User: An arginine sits beside a patch of aromatic side chains on this bacterial LicD family protein. What does an antibody Fv need to fit there?

Target: MIPELIEIARSPWPILPAGIHRADFAAVERRFASNKKRRELFGGLIEASRILNRAGCQHLFLDGSFVTKKPIPNDYDVCWDPHGVDRQLMDPVFFDFRNNRAAQKERFGGEFFPSTSQASPFGPSFLEFFQIEKSSGKQKGIIKVQLDADSLLS

Starting design: VH: QVQLVQSGAEVKKPGSSVKVSCKASGYTFTSYGISWVRQAPGQGLEYLGYIDIDSDMKNYNDKFKGRVTITADKSTSTAYMELSSLRSEDTAVYYCARTLNYGGGLAIDVWGQGTMVTVSS VL: DVVMTQSPLSLPVTLGQPASISCRSSQSSLDADGKPNLYWFQQRPGQSPRRLIYKVSNRDSGVPDRFSGSGSGTDFTLKISRVEAEDVGVYYCMQSDIFSSTFGQGTKLEIK

Predicted starting complex, target first:
């Protein structure tokens, strides 16, 4: 269930309330794919998710301005779960961090990070990092999508 | 001070198993992972696998798939590597190494003293 | 699979002279900040490996400044500006991603 977005101080747009919110891609599409730009981003997200799932990725976490009330988000952020992933089946683009992940953005419209890796030395994991609202330091929400059962990935 | 202390040398027969321990001290055990690396006599370093202590995520070198099992016990700050179906070519020094999983890569920094495993018929 | 290629594999050097070790990766690997996941280790005779350099060019604590690393993309170099007797050993480069670490074959440094 994707909760109603909330306003917090210093955030220019309403955001997800704190917590890991489980949803399928159909729910994500209904809530967030409401205009032409957002539908383009969603299309790229679906393509990337199919490739990740074929490599053995069982779920991912969706964040970024795409899951806010920002009218025209530039991109989205994904933390993909490395558990169960076969390195040999992974598309190399998901390891391509050159030029601020330019190849990922060009191909899929978003940026992709392994959920369990630390975002900085001695700092939070990427999953934890993307649950912190940068301007306030307060917790924010993230959407977890289970890939294996998702109707839109077939 | 960061320290990884491994169990002692082992002599094993072909077809048996060996379990090497790696006790960590001087740092927060759950903030890092442990990599296992071996070195046959006169040879180079060979990666066996990795465990992320906090998440229990594990990766193995495909060359050893099905023969290597890596585990950890948070309560004793100890990691383990078990190699089964031993062969003479598994004769090597086995190292554990503290590993920071940072930025999408494994950063090995501190190594244990090594454990000699000899497999002889 | 990633392949790491070192050259030379054997490096005899006169005391006080410079040494240079090359490492080439078959695939680029960068961290989230765009830094290569490339590391150098020293293994003195009879000892465990010791990390010298992390992320291409950063010396670990206690590593003498005569050691330096450089490179980008898939080509990297470890340099020793003036070789000392304690530098004898085998030097390994390593590249990693979140799943695995791959070592070069090693370069044995010896004093002539």
């Amino acid at each position: 269930m994707i909760p109603e977005l909330i306003e917090i101080a210093r955030s220019p747009w309403p955001i997800l309330p704190a917590g890991i919110h489980r949803a399928d891609f159909a729910a994500v599409e209904r809530r967030f794919a409401s205009n032409k730009k957002r539908r383009e981003l969603f299309g790229g997200l679906i393509e990337a998710s199919r490739i990740l799932n074929r490599a053995g990725c069982q779920h991912l976490f969706l964040d970024g301005s795409f899951v806010t009330k920002k009218p025209i988000p530039n991109d989205y952020d994904v933390c993909w779960d490395p558990h169960g992933v076969d390195r040999q089946l992974m598309d190399p683009v998901f390891f391509d961090f050159r030029n601020n992940r330019a190849a990922q953005k060009e191909r899929f419209g978003g940026e992709f990070f392994p959920s369990t890796s630390q975002a900085s030395p001695f700092g939070p994991s990427f999953l934890e990092f993307f649950q912190i609202e940068k301007s306030s330091g307060k917790q924010k929400g993230i959407i977890k999508v289970q890939l294996d059962a998702d109707s839109l990935l077939s | 001070q960061v320290q990884l202390v491994q169990s002692g040398a082992e002599v094993k027969k072909p077809g048996s198993s060996v379990k090497v321990s790696c006790k960590a001290s001087g740092y927060t055990f759950t903030s890092y992972g442990i990599s296992w690396v071996r070195q046959a006599p006169g040879q180079g370093l060979e990666y066996l696998g990795y465990i992320d202590i906090d998440s229990d995520m594990k990766n193995y070198n495909d060359k050893f798939k099905g023969r290597v099992t890596i585990t950890a016990d948070k309560s004793t700050s100890t990691a383990y590597m078990e190699l089964s179906s031993l062969r003479s070519e598994d004769t090597a020094v086995y190292y554990c190494a503290r590993t920071l999983n940072y930025g999408g890569g494994l950063a090995i920094d501190v190594w244990g003293q090594g454990t000699m495993v000899t497999v002889s018929s | 699979d990633v392949v790491m290629t070192q050259s030379p594999l054997s490096l005899p050097v006169t005391l006080g002279q410079p040494a240079s070790i090359s490492c080439r990766s078959s695939q680029s690997s960068l961290d989230a900040d765009g830094k290569p996941n490339l590391y150098w280790f020293q293994q003195r005779p009879g000892q465990s490996p010791r990390r010298l350099i992390y992320k291409v060019s950063n010396r670990d604590s206690g590593v003498p400044d005569r050691f330096s690393g450089s490179g980008s993309g898939t080509d990297f170099t470890l340099k020793i500006s003036r070789v000392e007797a304690e530098d004898v050993g085998v030097y390994y480069c390593m590249q990693s991603d979140i799943f695995s670490s791959t070592f070069g074959q090693g370069t044995k440094l010896e004093i002539k």

Advisor: That arginine, target Arg87, meets light CDR3, while heavy CDR3 lies along target Ser117 to Pro121. Numbering is sequential along each chain. All structures and mutation effects here are inferred from computed predictions, not measured.

User: What does heavy Asp54→Lys do?

Advisor: It is predicted to bind better and becomes the best design so far. The CDR2 aspartate has no stable target contact, whereas lysine forms a salt bridge with target Glu128, so complementary charge probably explains the gain.

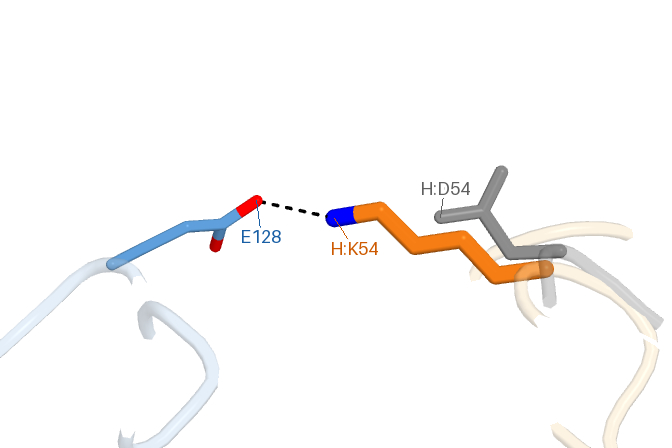
Heavy Asp54→Lys beside target Glu128, with the old side chain gray, the new one orange and the target blue. In every panel, a dashed line is a polar contact in that particular model; the text follows the consensus of the predictions, so the two can differ.

User: And heavy Tyr102→Gly with light Asp97→Glu?

Advisor: This mutant ranks far worse. The tyrosine rests against target Ala119 to Pro121, and the aspartate pairs with target Arg87. No reliable pose emerges to show what their replacements do.

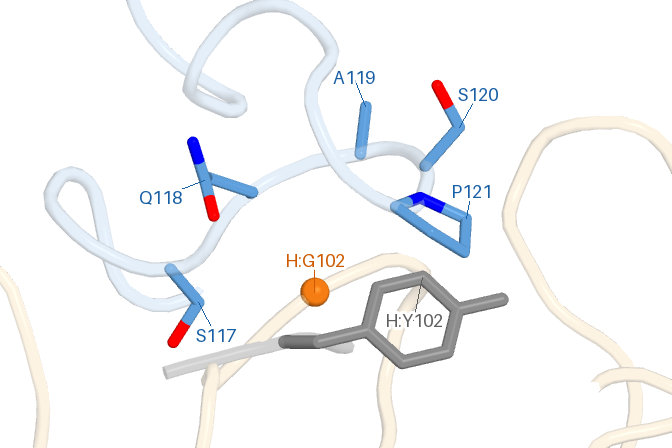
Heavy Tyr102→Gly with target Ser117 to Pro121.

User: How about heavy Lys54→Asn with light Ala32→Glu?

Advisor: Predicted binding is reduced. Glutamate gains a salt bridge to target Arg101 but loses alanine's contact with target Phe97, while asparagine gives up the bridge to target Glu128. The new charge pair apparently fails to cover the losses.

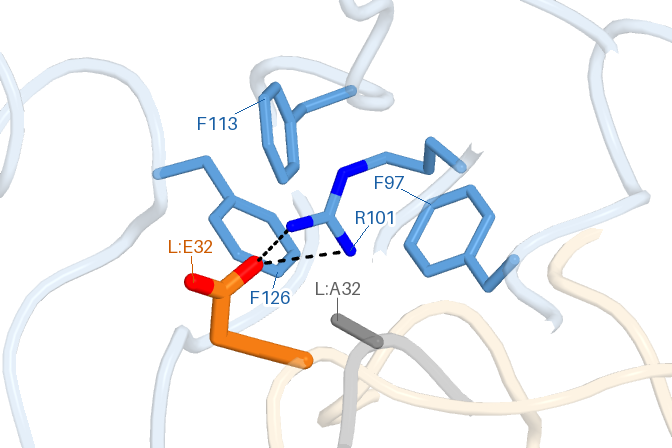
Light Ala32→Glu among target Phe97, Arg101, Phe113 and Phe126.

User: Heavy Asn101→Ser with light Asp31→Lys?

Advisor: The pair comes out far behind in the prediction. The asparagine hydrogen-bonds to target Ser117 and Gln118, while the aspartate only grazes target Phe97. The mutant cannot be placed with confidence, so the cause stays open.

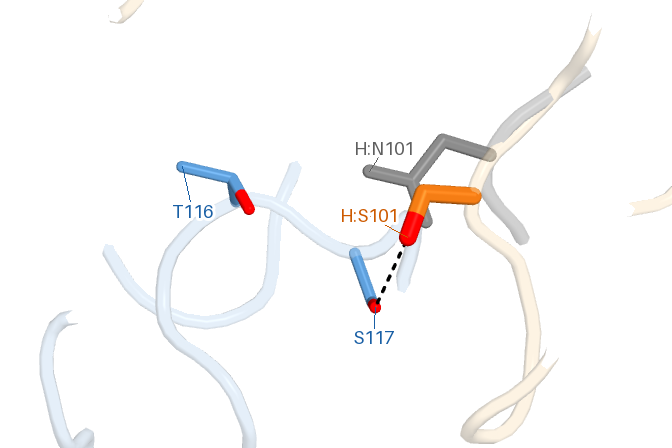
Heavy Asn101→Ser beside target Thr116 and Ser117.

User: What about light Ile98→Pro?

Advisor: It is computed to be strongly unfavorable. Isoleucine sits against target Pro114, and the mutant has no dependable pose. Proline restricts the backbone and may distort light CDR3.

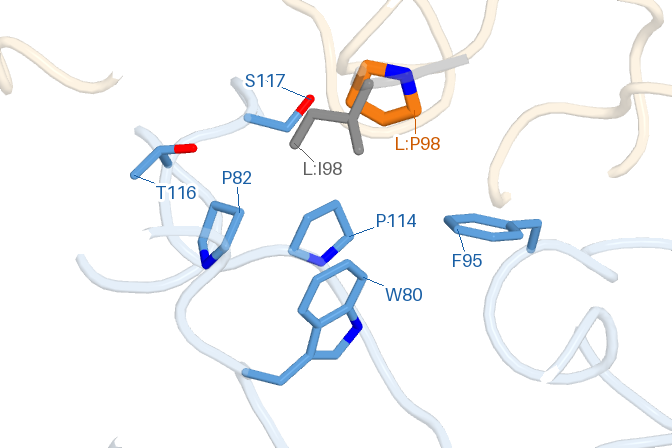
Light Ile98→Pro laid onto the earlier design's pose, near target Trp80, Phe95 and Pro114.

User: Heavy Gly103→Lys together with heavy Gly104→Arg?

Advisor: Predicted binding is sharply reduced. Both glycines make backbone hydrogen bonds to target Ser117, and heavy Gly103 also bonds to target Gln118. The new pose is uncertain, but long, charged side chains plausibly obstruct this close approach.

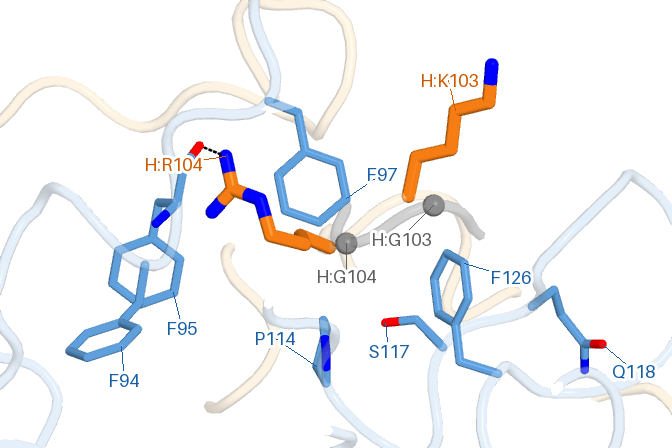
Heavy Gly103→Lys and Gly104→Arg near target Phe97, Ser117 and Gln118.

User: How do heavy Asn101→Asp and heavy Tyr102→Ile fare?

Advisor: They rank worse. Aspartate loses a backbone hydrogen bond to target Ser117, and isoleucine keeps target Ser120 and Pro121 but not Ala119. The pose also shifts, and heavy Lys54 loses its salt bridge.

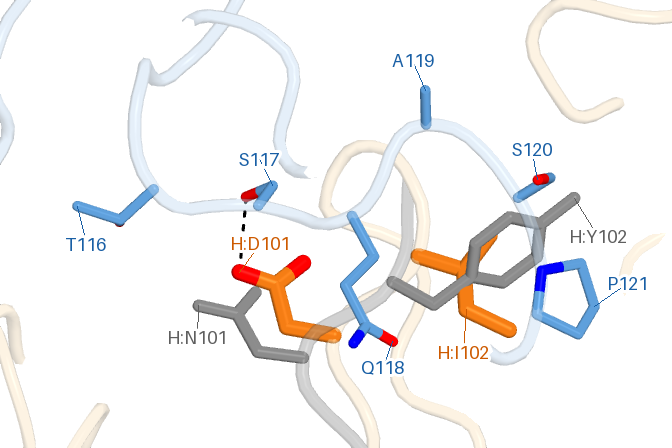
Heavy Asn101→Asp and Tyr102→Ile along target Thr116 to Pro121.

User: And heavy Asn101→Asp with heavy Met57→Tyr?

Advisor: Predicted binding is essentially unchanged, and neither is kept. Tyrosine covers target Pro82 and His83 as methionine does, and aspartate retains most of asparagine's contacts. This hints that isoleucine hurts the previous mutant, though it is never tested alone.

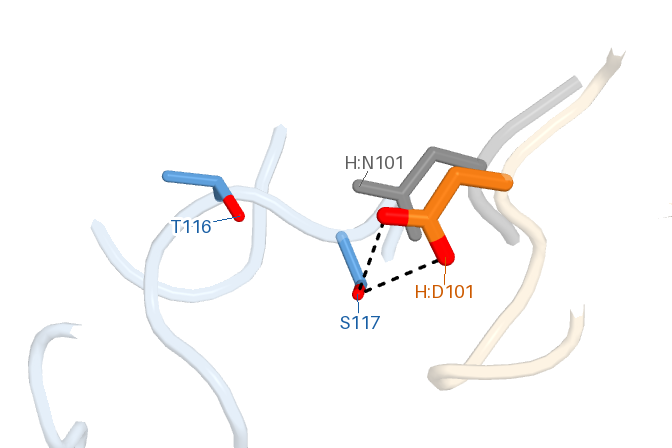
Heavy Asn101→Asp beside target Thr116 and Ser117.

User: What happens with light Phe99→Trp?

Advisor: It is predicted to bind far worse. Phenylalanine nestles among target Trp80, Pro82, Val85, Arg87 and Phe95. Tryptophan loses target Pro82 and Val85, suggesting that its larger ring fits this mostly hydrophobic pocket poorly.

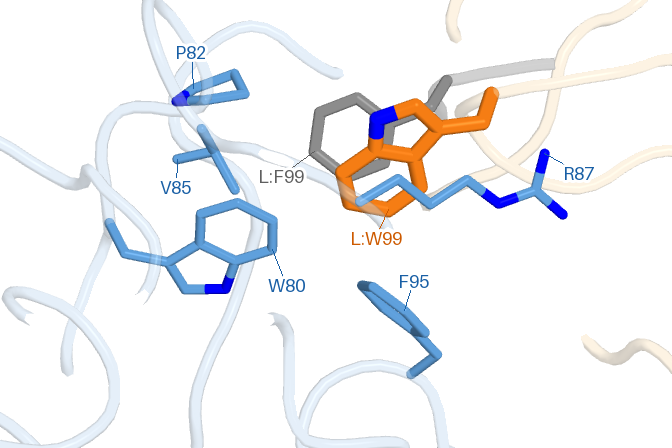
Light Phe99→Trp among target Trp80, Pro82, Val85, Arg87 and Phe95.

User: Heavy Tyr102→Glu with light Asp33→Asn?

Advisor: This mutant comes out ahead in the prediction, and both mutations are carried forward. Glutamate keeps target Ser120 and Pro121 and trades Ala119 for Gln118, so a ring seems unnecessary here. Light residue 33 has no stable target contact in either form, but either mutation could be responsible.

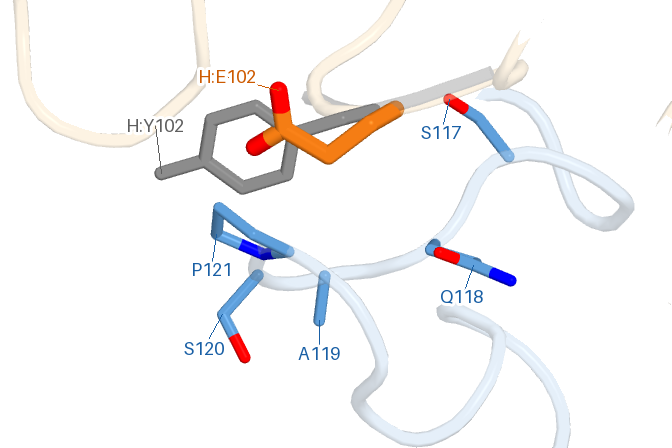
Heavy Tyr102→Glu along target Ser117 to Pro121.

User: What about light Asp31→Asn with light Asp97→Gln?

Advisor: They rank about level with the best design so far and are not kept. Light residue 31 still just brushes target Phe97. Glutamine replaces the salt bridge to target Arg87 with a backbone hydrogen bond and also engages target Phe95, which may compensate.

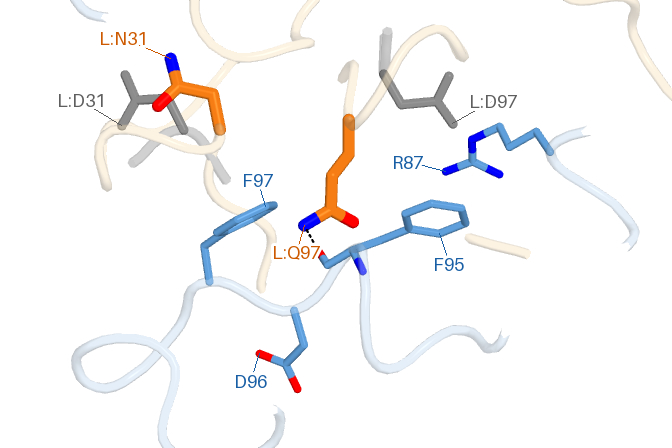
Light Asp31→Asn and Asp97→Gln near target Arg87, Phe95 and Phe97.

User: And light Leu30→Val with light Ser101→Ile?

Advisor: Predicted binding is improved, making this the best design so far. Valine keeps leucine's contacts with target Phe97 and Arg98, and light residue 101 makes no lasting target contact either way. Nearby, light Ser100 gains a hydrogen bond to target Arg87, and light Ile98 trades target Pro82 for Phe95, so the benefit may be indirect.

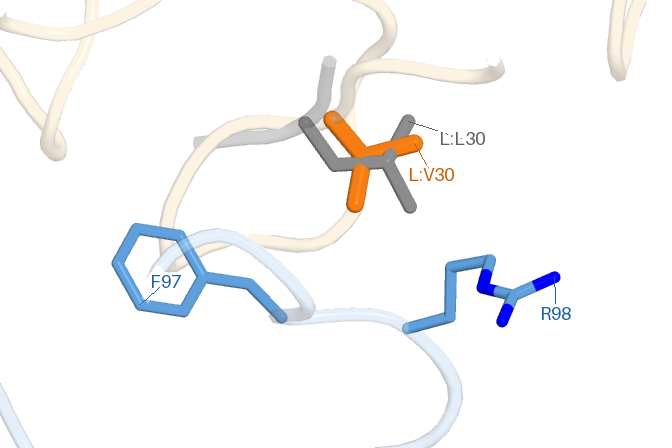
Light Leu30→Val beside target Phe97 and Arg98.

User: Heavy Gly103→Phe with light Ala32→Tyr?

Advisor: Together they rank far worse. Phenylalanine reaches target Ala119 to Pro121 but loses glycine's bond to target Ser117, and tyrosine loses target Phe97. Heavy Glu102 also sheds contacts, as though added bulk displaces its loop.

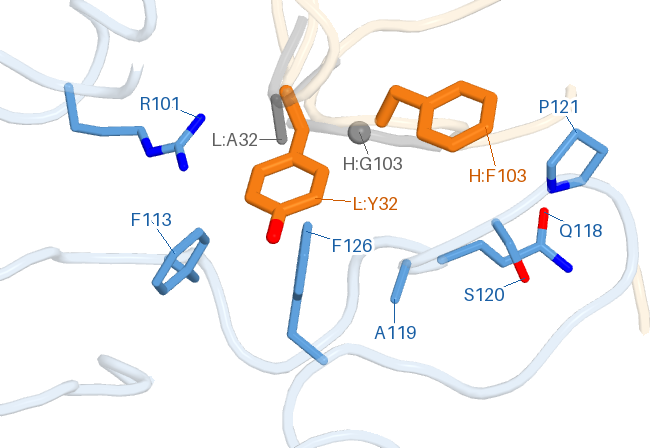
Heavy Gly103→Phe and light Ala32→Tyr with target Arg101, Phe113, Gln118 to Pro121 and Phe126.

User: What does heavy Ser31→Thr do?

Advisor: It leaves predicted binding about the same, so serine stays. Either residue bonds to target Gln118 through the backbone, which probably makes the extra methyl group immaterial.

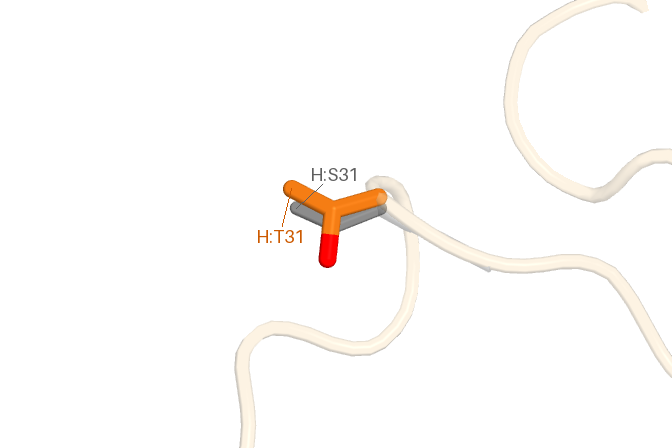
Heavy Ser31→Thr, with no target residue near enough to draw.

User: Heavy Tyr32→Arg with heavy Gly104→Tyr?

Advisor: The combination is computed to be highly unfavorable. Arginine preserves the contact with target Phe122. The new tyrosine meets target Phe97 and Phe113, but heavy residues 102 and 104 lose their backbone bonds to target Ser117, which may matter more than the added packing.

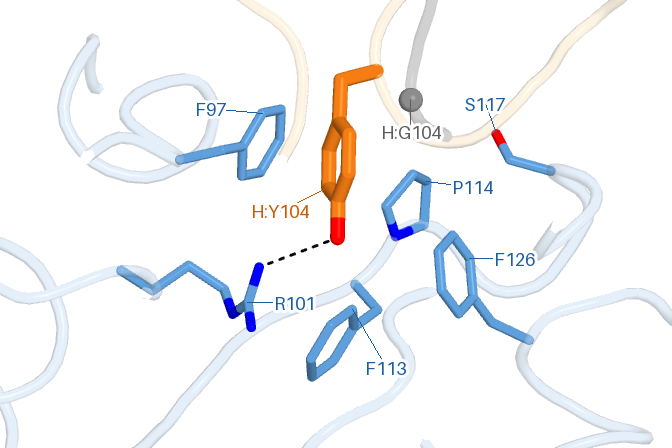
Heavy Gly104→Tyr near target Phe97, Phe113 and Ser117.

User: How about heavy Ser55→Gly with light Phe99→Asp?

Advisor: This mutant is predicted to bind much worse. Glycine loses serine's backbone bond to target His83. Aspartate forms a salt bridge with target Arg87 but abandons the hydrophobic residues around it, probably a poor exchange.

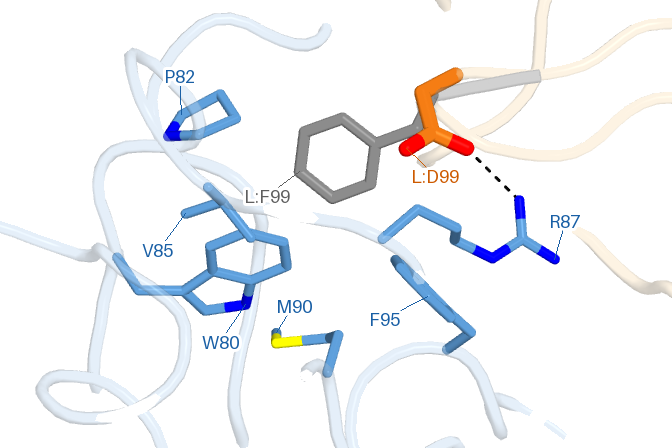
Light Phe99→Asp among target Trp80, Val85, Arg87 and Phe95.

User: And light Asp97→Tyr?

Advisor: It falls far behind in the prediction. The salt bridge to target Arg87 disappears, tyrosine merely skims target Pro92, and heavy Glu102 loses contacts too. Unlike glutamine, tyrosine supplies no replacement hydrogen bonds, which may explain the difference.

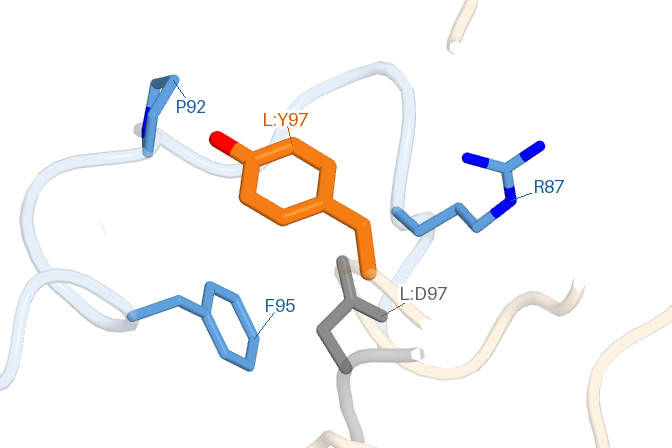
Light Asp97→Tyr near target Arg87, Pro92 and Phe95.

User: Which design ranks best overall?

Advisor: The one carrying heavy Asp54→Lys and Tyr102→Glu with light Leu30→Val, Asp33→Asn and Ser101→Ile. It is predicted to bind far better than the start, with a confidently modelled interface.

Final design: VH: QVQLVQSGAEVKKPGSSVKVSCKASGYTFTSYGISWVRQAPGQGLEYLGYIDIKSDMKNYNDKFKGRVTITADKSTSTAYMELSSLRSEDTAVYYCARTLNEGGGLAIDVWGQGTMVTVSS VL: DVVMTQSPLSLPVTLGQPASISCRSSQSSVDANGKPNLYWFQQRPGQSPRRLIYKVSNRDSGVPDRFSGSGSGTDFTLKISRVEAEDVGVYYCMQSDIFSITFGQGTKLEIK

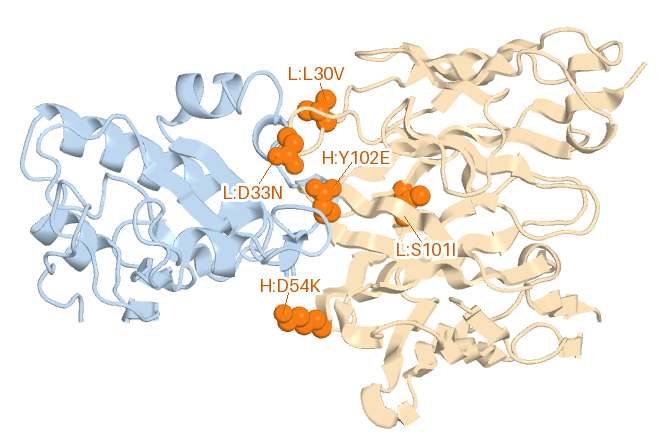
The whole final complex, with the target pale blue, the binder pale orange and side chains that differ from the start as orange spheres.

User: So what does this target want from a binder?

Advisor: The predictions favor phenylalanine at light 99, in the pocket around target Trp80 and Phe95, with isoleucine at light 98. Light 97 is best as a polar partner for target Arg87: aspartate, or possibly glutamine. Lysine at heavy 54, facing target Glu128, is the only gain traced to a single mutation.

Along target Ser117 and Gln118, they favor close backbone contact, with asparagine or perhaps aspartate at heavy 101 and glycines at heavy 103 and 104. Glutamate suits heavy 102, and compact nonpolar residues suit light 30 and 32 beside target Phe97. These preferences all rest on paired mutations, so they are less certain.

The predictions argue against bulk at those glycines, tyrosine at light 97, proline at light 98, and tryptophan or aspartate at light 99.